# Fitting a helical minibinder to ribosomal protein bL12c

How can a small protein cover a surface where oily side chains lie among charged ones? It must bury the hydrocarbon without stranding a charge away from water or a partner. That is the problem posed by this largely helical site on the large ribosomal subunit protein bL12c from Pyropia yezoensis.

Target sequence: MSTKVENILEELKSLNLLEAAELVNTIEETFDVDASAASGGMMMATPTSAPASAEVEEKTEFDVVLEEVPAPKKISVLKVVRPLTGLGLKEAKDLVESTPKVLKEGASKDDAETMKKQLEDAGATVIVK

Starting binder, 81 residues with four helices: SLRRRFRELLRELRFMPDLERFRIYYRIEDALLDIMIRSIEEKGERFSRRDRRAVDRMLDVMERIERYYRRRGVPPSLVLQ

Structure prediction before any mutation:
């Protein structure tokens, strides 16, 4: 499974946009069938909110602020924001579109600078404070 | 072909726990975002309305999948690597 998945994922990266959209149709079809078949009793899952940084008793001293994202870089930046914040795609997209916005509170200096570099490489303007 | 192997992979996902399934979907989403980024950068001003509609549609499907798994207790924060 893992090797097969890795090979398929690598091949996906070579597709152009319209080819990728065609595969998404396949994903949607399969997902709709699976979602229909998985109906049943409710699992109690509270809706997740965007995770806020937990305040640590031994303080982290830095906040990472997403100051501005140029329109052509929004997808690049949201791709970086998703793993950094744990946000879902919709929430990351909304965050990138509502700048300036705090991405992370209470990060260590090393973590904040790493986040800043990754976001700047994606095309964002970032302030660590 | 890639399309056939991809469809087979998606069918195999049915037999996995939700966490494993969404972990694979999340990686697929990441690859799709890369394709979008590349297309925007390569085309620049030639990025058409058709291209934009394709991006919006792909994002919509991905958001629906993420909402489904979140309701089942598997938020994106749980599958990050």

Every structure and binding effect here comes from computation, not measurement. A script chooses the mutations, all in the binder, and each variant is compared with the current lead, initially the starting design.

## 1. What do proline in place of Tyr26 and lysine in place of Glu63 do?

Prediction: The variant scores below the lead. In helix 2, Tyr26 hydrogen-bonds to and lies against target Arg82, which proline hardly reaches. In helix 3, Lys63 keeps glutamate's contacts with target Leu89 and Lys90 but brings positive charge near target Lys93. Either change could be costly.

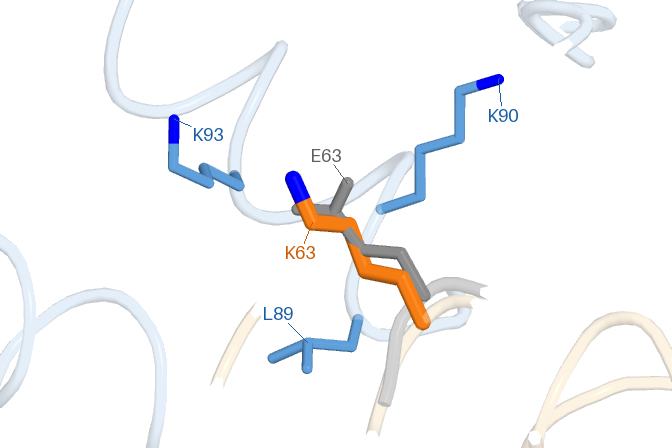
Lysine in place of Glu63 near target Leu89, Lys90 and Lys93, with the old side chain gray, the new orange and target residues blue. Dashes in these pictures mark polar contacts in a single prediction; the description keeps to bonds found in a majority of the models.

## 2. What about phenylalanine in place of Ser77?

Prediction: The score is essentially unchanged. Both side chains meet target Gly86 from helix 4, so the large ring finds no additional partner.

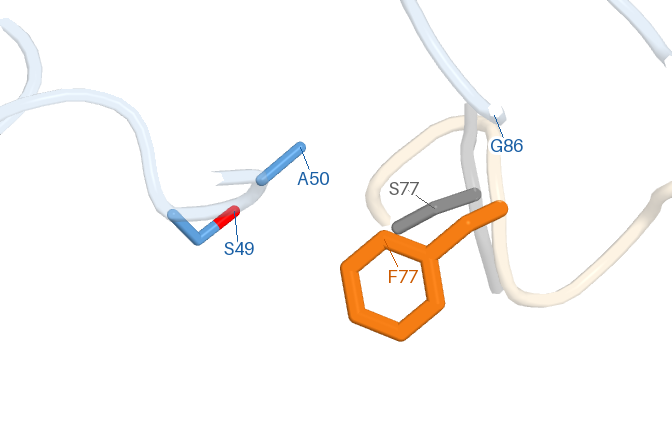
Phenylalanine in place of Ser77, with target Ser49, Ala50 and Gly86.

## 3. How does aspartate in place of Glu12 fare?

Prediction: It scores level with the lead. The shorter acid in helix 1 still forms a salt bridge with target Lys4, suggesting that either length serves.

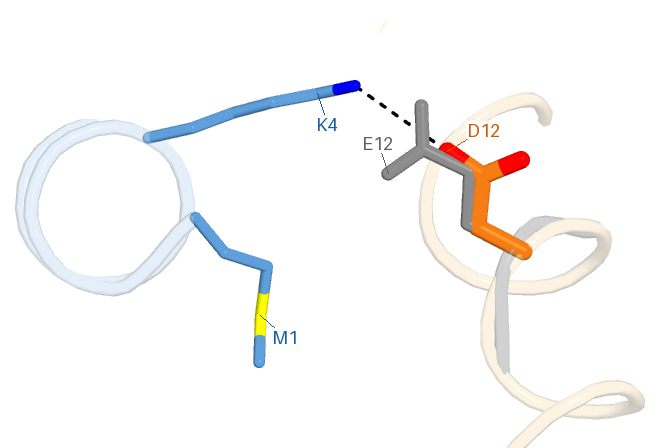
Aspartate in place of Glu12, with target Met1 and Lys4.

## 4. What follows from asparagine in place of Arg7 and proline in place of Leu10?

Prediction: There is no clear gain or loss. Asn7 only grazes target Thr26, where arginine rested. Pro10 gives up leucine's packing on target Thr26, Ile27 and Thr30 and just brushes target Val33. New contacts elsewhere in helix 1 may compensate, including a hydrogen bond from binder Arg3 to target Thr26.

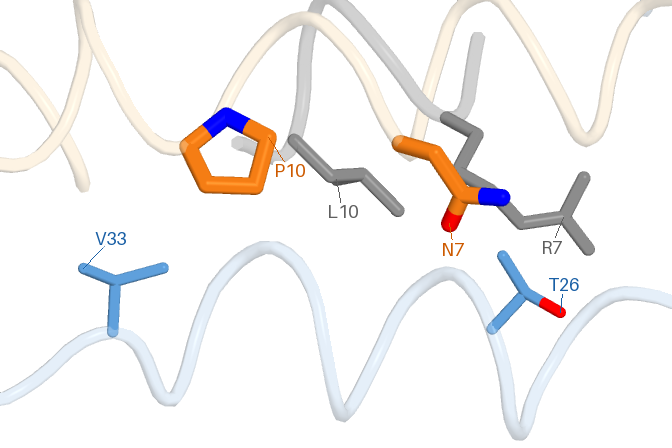
Asparagine in place of Arg7 and proline in place of Leu10 near target Thr26 and Val33, with the old binder laid onto the new pose.

## 5. What about proline in place of both Leu9 and Ser39?

Prediction: The calculation disfavors the pair. Position 9 still touches target Ile8, and position 39, in helix 2, still touches target Leu17, though neighboring contacts shift. Proline lacks the backbone NH that helices use for hydrogen bonding, so strain is plausible, but the tolerated Pro10 shows that its cost depends on context.

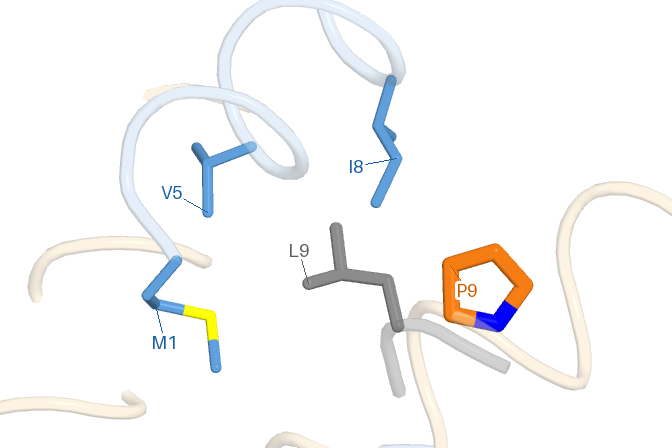
Proline in place of Leu9, with target Met1, Val5 and Ile8.

## 6. What do alanine in place of Ser77 and tyrosine in place of Leu80 bring?

Prediction: The variant scores about the same. Ala77 largely withdraws from target Gly86. Tyr80 keeps leucine's contact with target Pro83, adds target Arg82 and Gly86, and hydrogen-bonds to the backbone of target Leu87. This broader footprint for helix 4 brings no net advantage.

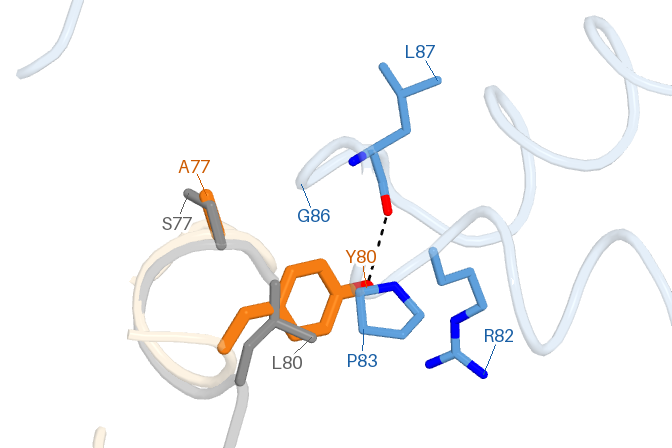
Alanine in place of Ser77 and tyrosine in place of Leu80, with target Arg82, Pro83, Gly86 and Leu87.

## 7. How does phenylalanine in place of Leu10 combine with tyrosine in place of Leu80?

Prediction: The calculation has no real preference. Phe10 retains target Ile27 and Thr30 but lets go of target Thr26. Tyr80 again spreads across the target surface and bonds to the Leu87 backbone. Extra contacts need not mean stronger predicted binding.

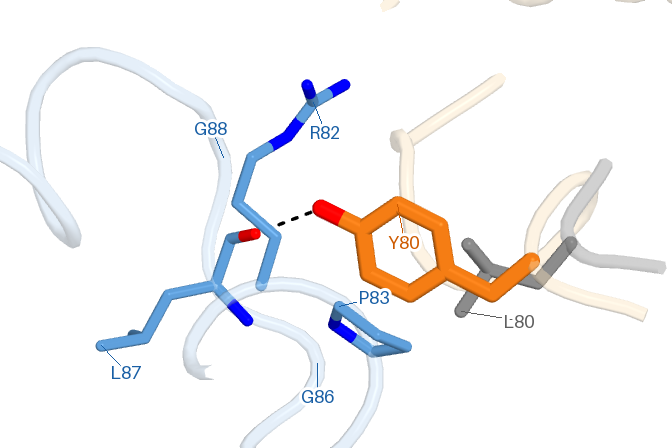
Tyrosine in place of Leu80, with target Arg82, Pro83, Gly86, Leu87 and Gly88.

## 8. What happens with glutamate in place of Ala31 and phenylalanine in place of Tyr68?

Prediction: The variant scores above the lead and replaces it, carrying both mutations forward. In helix 2, Ala31 hardly reaches target Leu12 and Lys13, whereas glutamate lies against both and forms a salt bridge with the lysine. In helix 3, Phe68 keeps tyrosine's contacts with target Phe31 and Ala35 and adds target Ala38.

Both changes make chemical sense: an acid meets a base, and a ring sheds its hydroxyl beside nonpolar partners. Neither is tested alone, so the credit cannot be divided. The gain comes despite binder Asp30 losing its salt bridge with target Lys79.

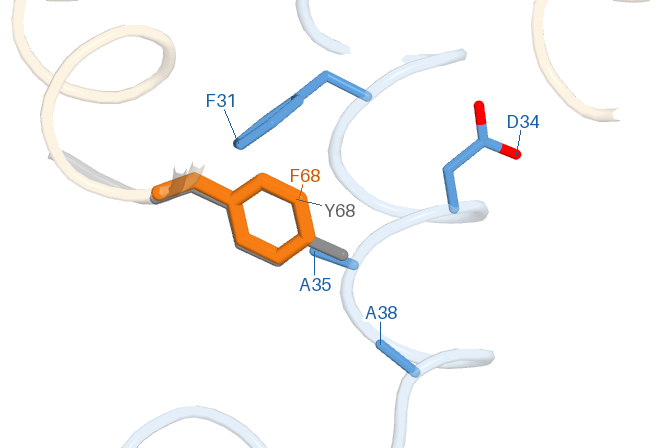
Phenylalanine in place of Tyr68, with target Phe31, Asp34, Ala35 and Ala38.

## 9. What does methionine in place of Glu63 change?

Prediction: The score barely moves. Methionine preserves the packing on target Leu89 and Lys90 and also reaches target Lys93. A negative charge appears dispensable here, even beside lysines.

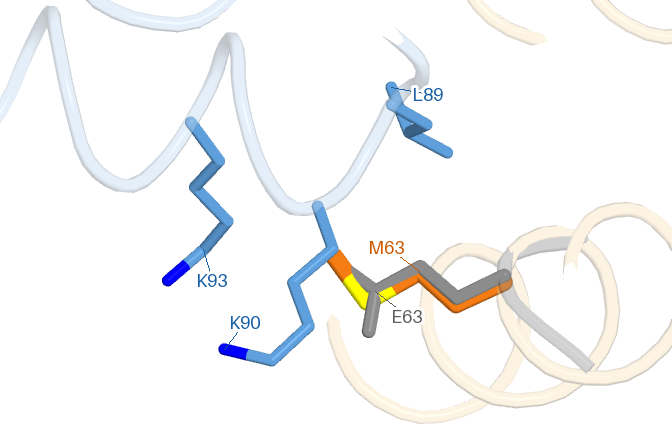
Methionine in place of Glu63, with target Leu89, Lys90 and Lys93.

## 10. What about threonine in place of Ile24 and isoleucine in place of Glu66?

Prediction: The result is a large predicted loss. In helix 2, the smaller Thr24 nearly loses isoleucine's contact with target Val5. In the lead, Glu66 of helix 3 pairs with target Arg82, packs against target Gly88 and Leu89, and hydrogen-bonds to the latter's backbone. Isoleucine's side chain can make neither polar interaction and only skims the glycine. Both mutations may contribute.

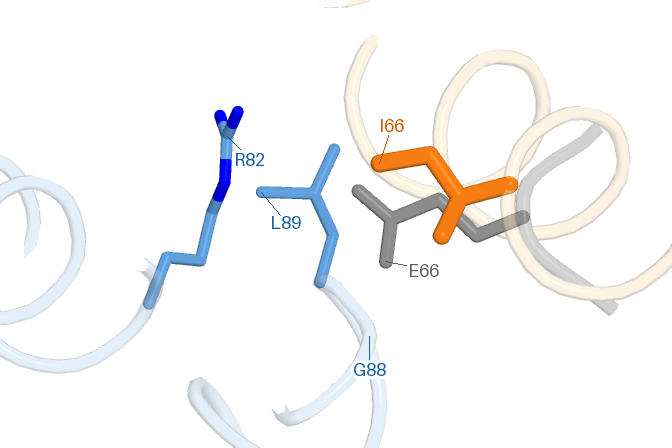
Isoleucine in place of Glu66, with target Arg82, Gly88 and Leu89.

## 11. How does lysine in place of Val61 fare?

Prediction: It scores below the lead. Like valine, lysine reaches target Val24 and Glu28 from helix 3, and it adds a hydrogen bond to target Asn25. That may not repay the cost of bringing a charge into a partly nonpolar contact. Elsewhere, binder Arg14 loses its salt bridge with target Asp34.

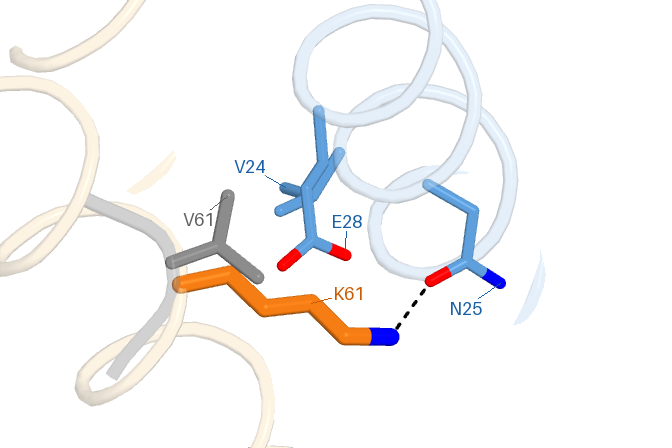
Lysine in place of Val61, with target Val24, Asn25 and Glu28.

## 12. What do lysine in place of Ile28 and isoleucine in place of Leu33 do?

Prediction: The pair is strongly disfavored. Lys28 presses closer than isoleucine to target Leu9 and Leu12, but these hydrocarbons offer its charge no partner. Also in helix 2, Leu33 fits against target Leu78, Lys79, Arg82 and Leu89, while isoleucine, branched nearer the backbone, loses both leucines. Misplaced charge and poorer shape are both plausible causes.

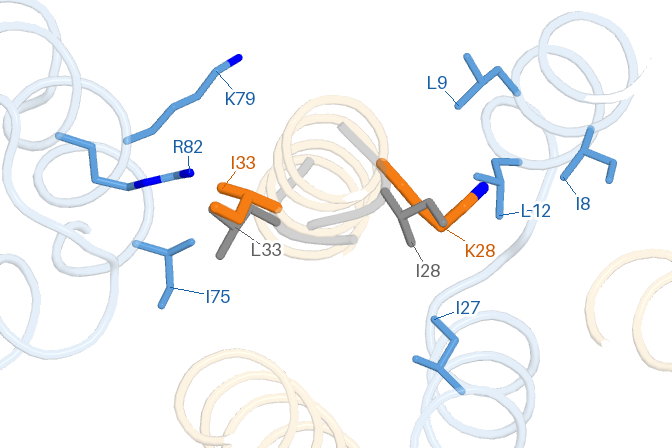
Lysine in place of Ile28 and isoleucine in place of Leu33, with target residues including Leu9, Leu12, Lys79 and Arg82.

## 13. What about valine in place of Ile65?

Prediction: The two score about equally. Valine is one carbon smaller but still meets target Phe31 from helix 3, apparently preserving enough nonpolar contact.

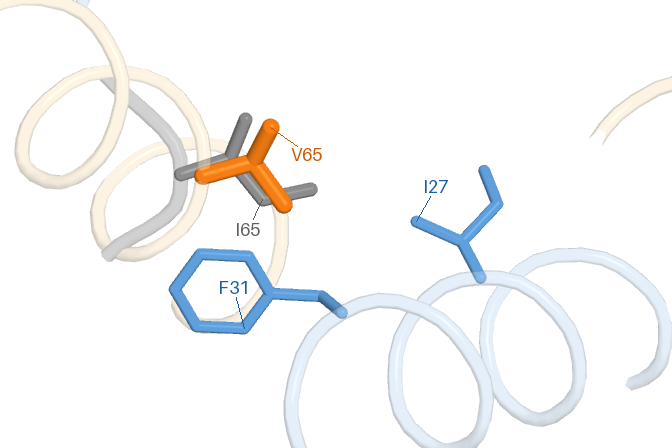
Valine in place of Ile65, with target Ile27 and Phe31.

## 14. What follows from valine in place of Pro76?

Prediction: No meaningful change emerges. Valine keeps the contact between helix 4 and target Gly88 and adds target Leu87. Proline's rigid ring seems unnecessary here.

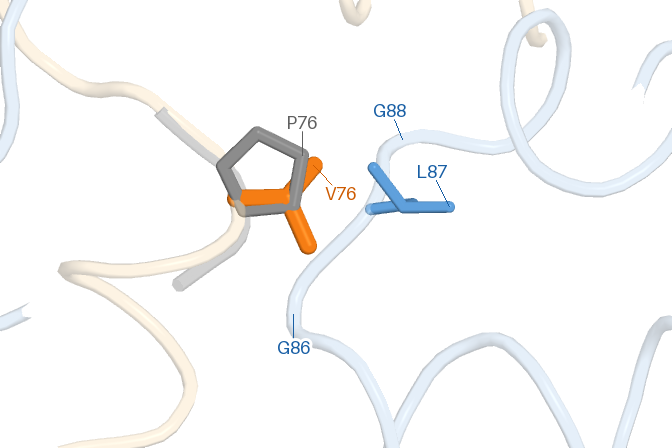
Valine in place of Pro76, with target Gly86, Leu87 and Gly88.

## 15. How do tryptophan in place of Arg27 and tyrosine in place of Ser39 fare?

Prediction: Together they give a predicted loss. In helix 2, Trp27 keeps target Leu9 and adds target Val5, but forfeits arginine's salt bridge with target Glu6. Tyr39 touches target Leu17 as serine does, while binder Ile35 and Phe47 lose contact with it. The missing charge pair or crowding around that leucine could be responsible.

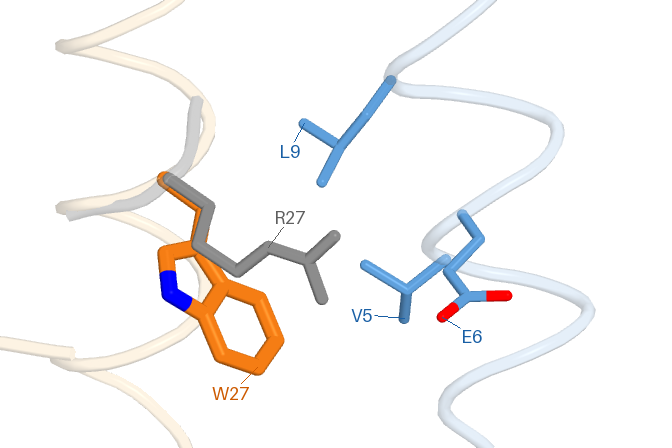
Tryptophan in place of Arg27, with target Val5, Glu6 and Leu9.

## 16. What does methionine in place of Ile24 do?

Prediction: The calculation disfavors it. Both residues contact target Val5, so the local packing offers little explanation. Further along helix 2, Glu31 loses its salt bridge with target Lys13 and Asp30 parts from target Lys79, hinting that isoleucine's shape helps seat the helix.

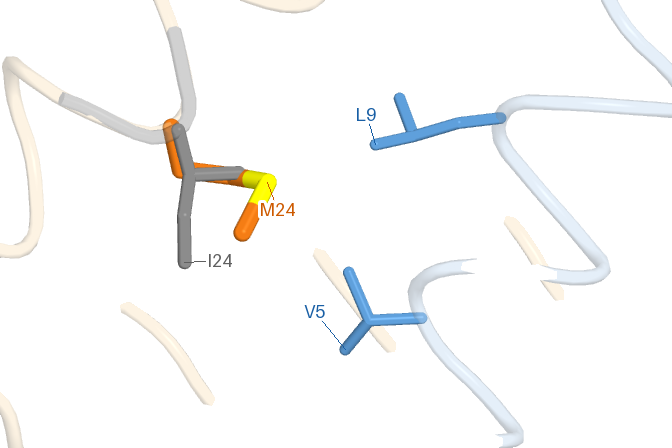
Methionine in place of Ile24, with target Val5 and Leu9.

## 17. What happens with serine in place of Leu33 and lysine in place of Glu63?

Prediction: The variant scores far below the lead. Serine trades leucine's broad packing for a hydrogen bond to target Arg82. Lys63 stays against target Lys90 but leaves target Leu89, which thus loses contact with both positions. Uncovering this nonpolar patch probably hurts, as in variant 12, though neither variant isolates position 33.

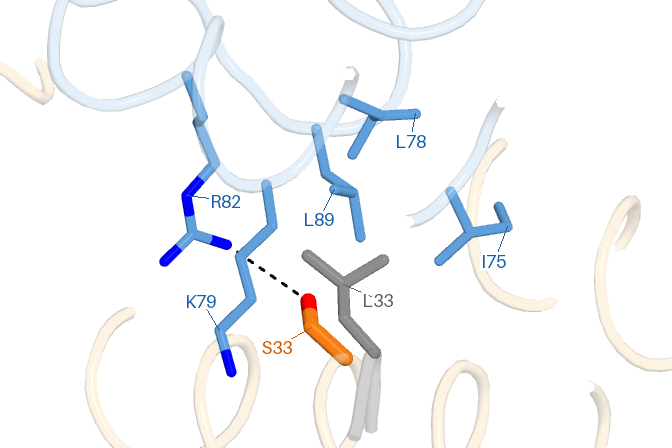
Serine in place of Leu33, with target Ile75, Leu78, Lys79, Arg82 and Leu89.

## 18. What about phenylalanine in place of Leu10 and glutamine in place of Ile28?

Prediction: This combination scores below the lead. Phe10 keeps target Thr30 but exchanges target Thr26 and Ile27 for Phe31. Gln28 moves a polar side chain closer to target Leu9 and Leu12, and binder Glu31 loses its salt bridge. Since Phe10 is tolerated in variant 7, glutamine is the likelier cause, although the backgrounds differ.

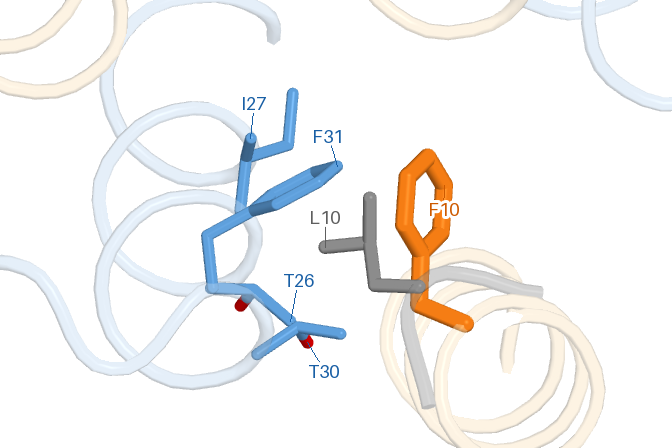
Phenylalanine in place of Leu10, with target Thr26, Ile27, Thr30 and Phe31.

## 19. How does aspartate in place of Glu66 fare?

Prediction: It brings a predicted gain and becomes the current lead. Aspartate keeps the hydrogen bond to the backbone of target Leu89, while giving up the salt bridge with target Arg82 and the packing on target Gly88 and Leu89. The contacts alone do not explain the gain. Perhaps the shorter acid makes the backbone bond with less loss of flexibility, a reading consistent with the poor showing of the Ile66 variant, which lacks that bond.

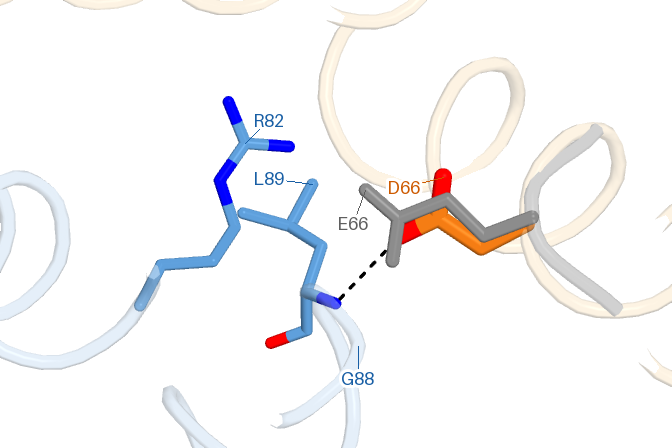
Aspartate in place of Glu66, with target Arg82, Gly88 and Leu89.

## What this target wants from a binder

The best design overall is variant 19, which carries Glu31, Asp66 and Phe68. It scores above the start, and its interface is modelled with confidence.

Final sequence: SLRRRFRELLRELRFMPDLERFRIYYRIEDELLDIMIRSIEEKGERFSRRDRRAVDRMLDVMERIDRFYRRRGVPPSLVLQ

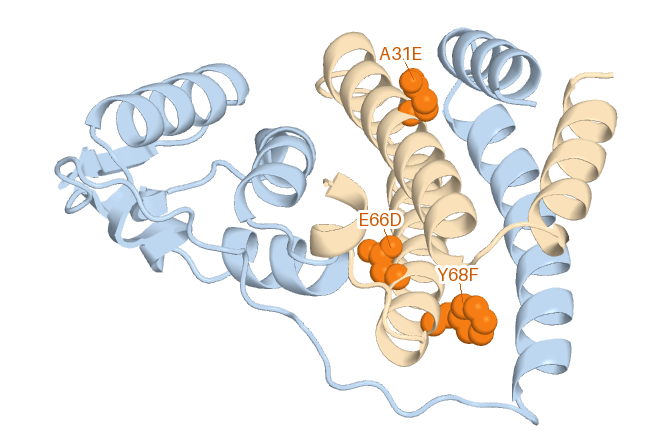
The final complex, with the target pale blue, the binder pale orange and side chains that differ from the start as orange spheres.

The predictions favor well-fitted nonpolar side chains along helices 2 and 3: Ile24 against target Val5, Ile28 against target Leu12, Leu33 against target Lys79 and Leu89, and Val61 against target Val24. Binder Met58, never varied, also covers target Leu17, Ala20, Ala21 and Val24.

For polar contacts, they favor a short acid at binder position 66, bonded to the backbone of target Leu89. Glu31 beside target Lys13 and Phe68 beside target Phe31 are favored as a pair. Binder Arg27, which pairs with target Glu6, also looks worth keeping. Positions 10, 12, 65, 76, 77 and 80 tolerate the alternatives tried in at least one setting, without gain.

The calculations argue against lysine at position 61 and methionine at 24. With less certainty, because the mutations come in pairs, they discourage polar residues at 28, replacing Leu33, isoleucine at 66, lysine at 63, proline at 9 or 26, and proline or tyrosine at 39. Throughout, matching shape and polarity counts for more in the predictions than adding contacts.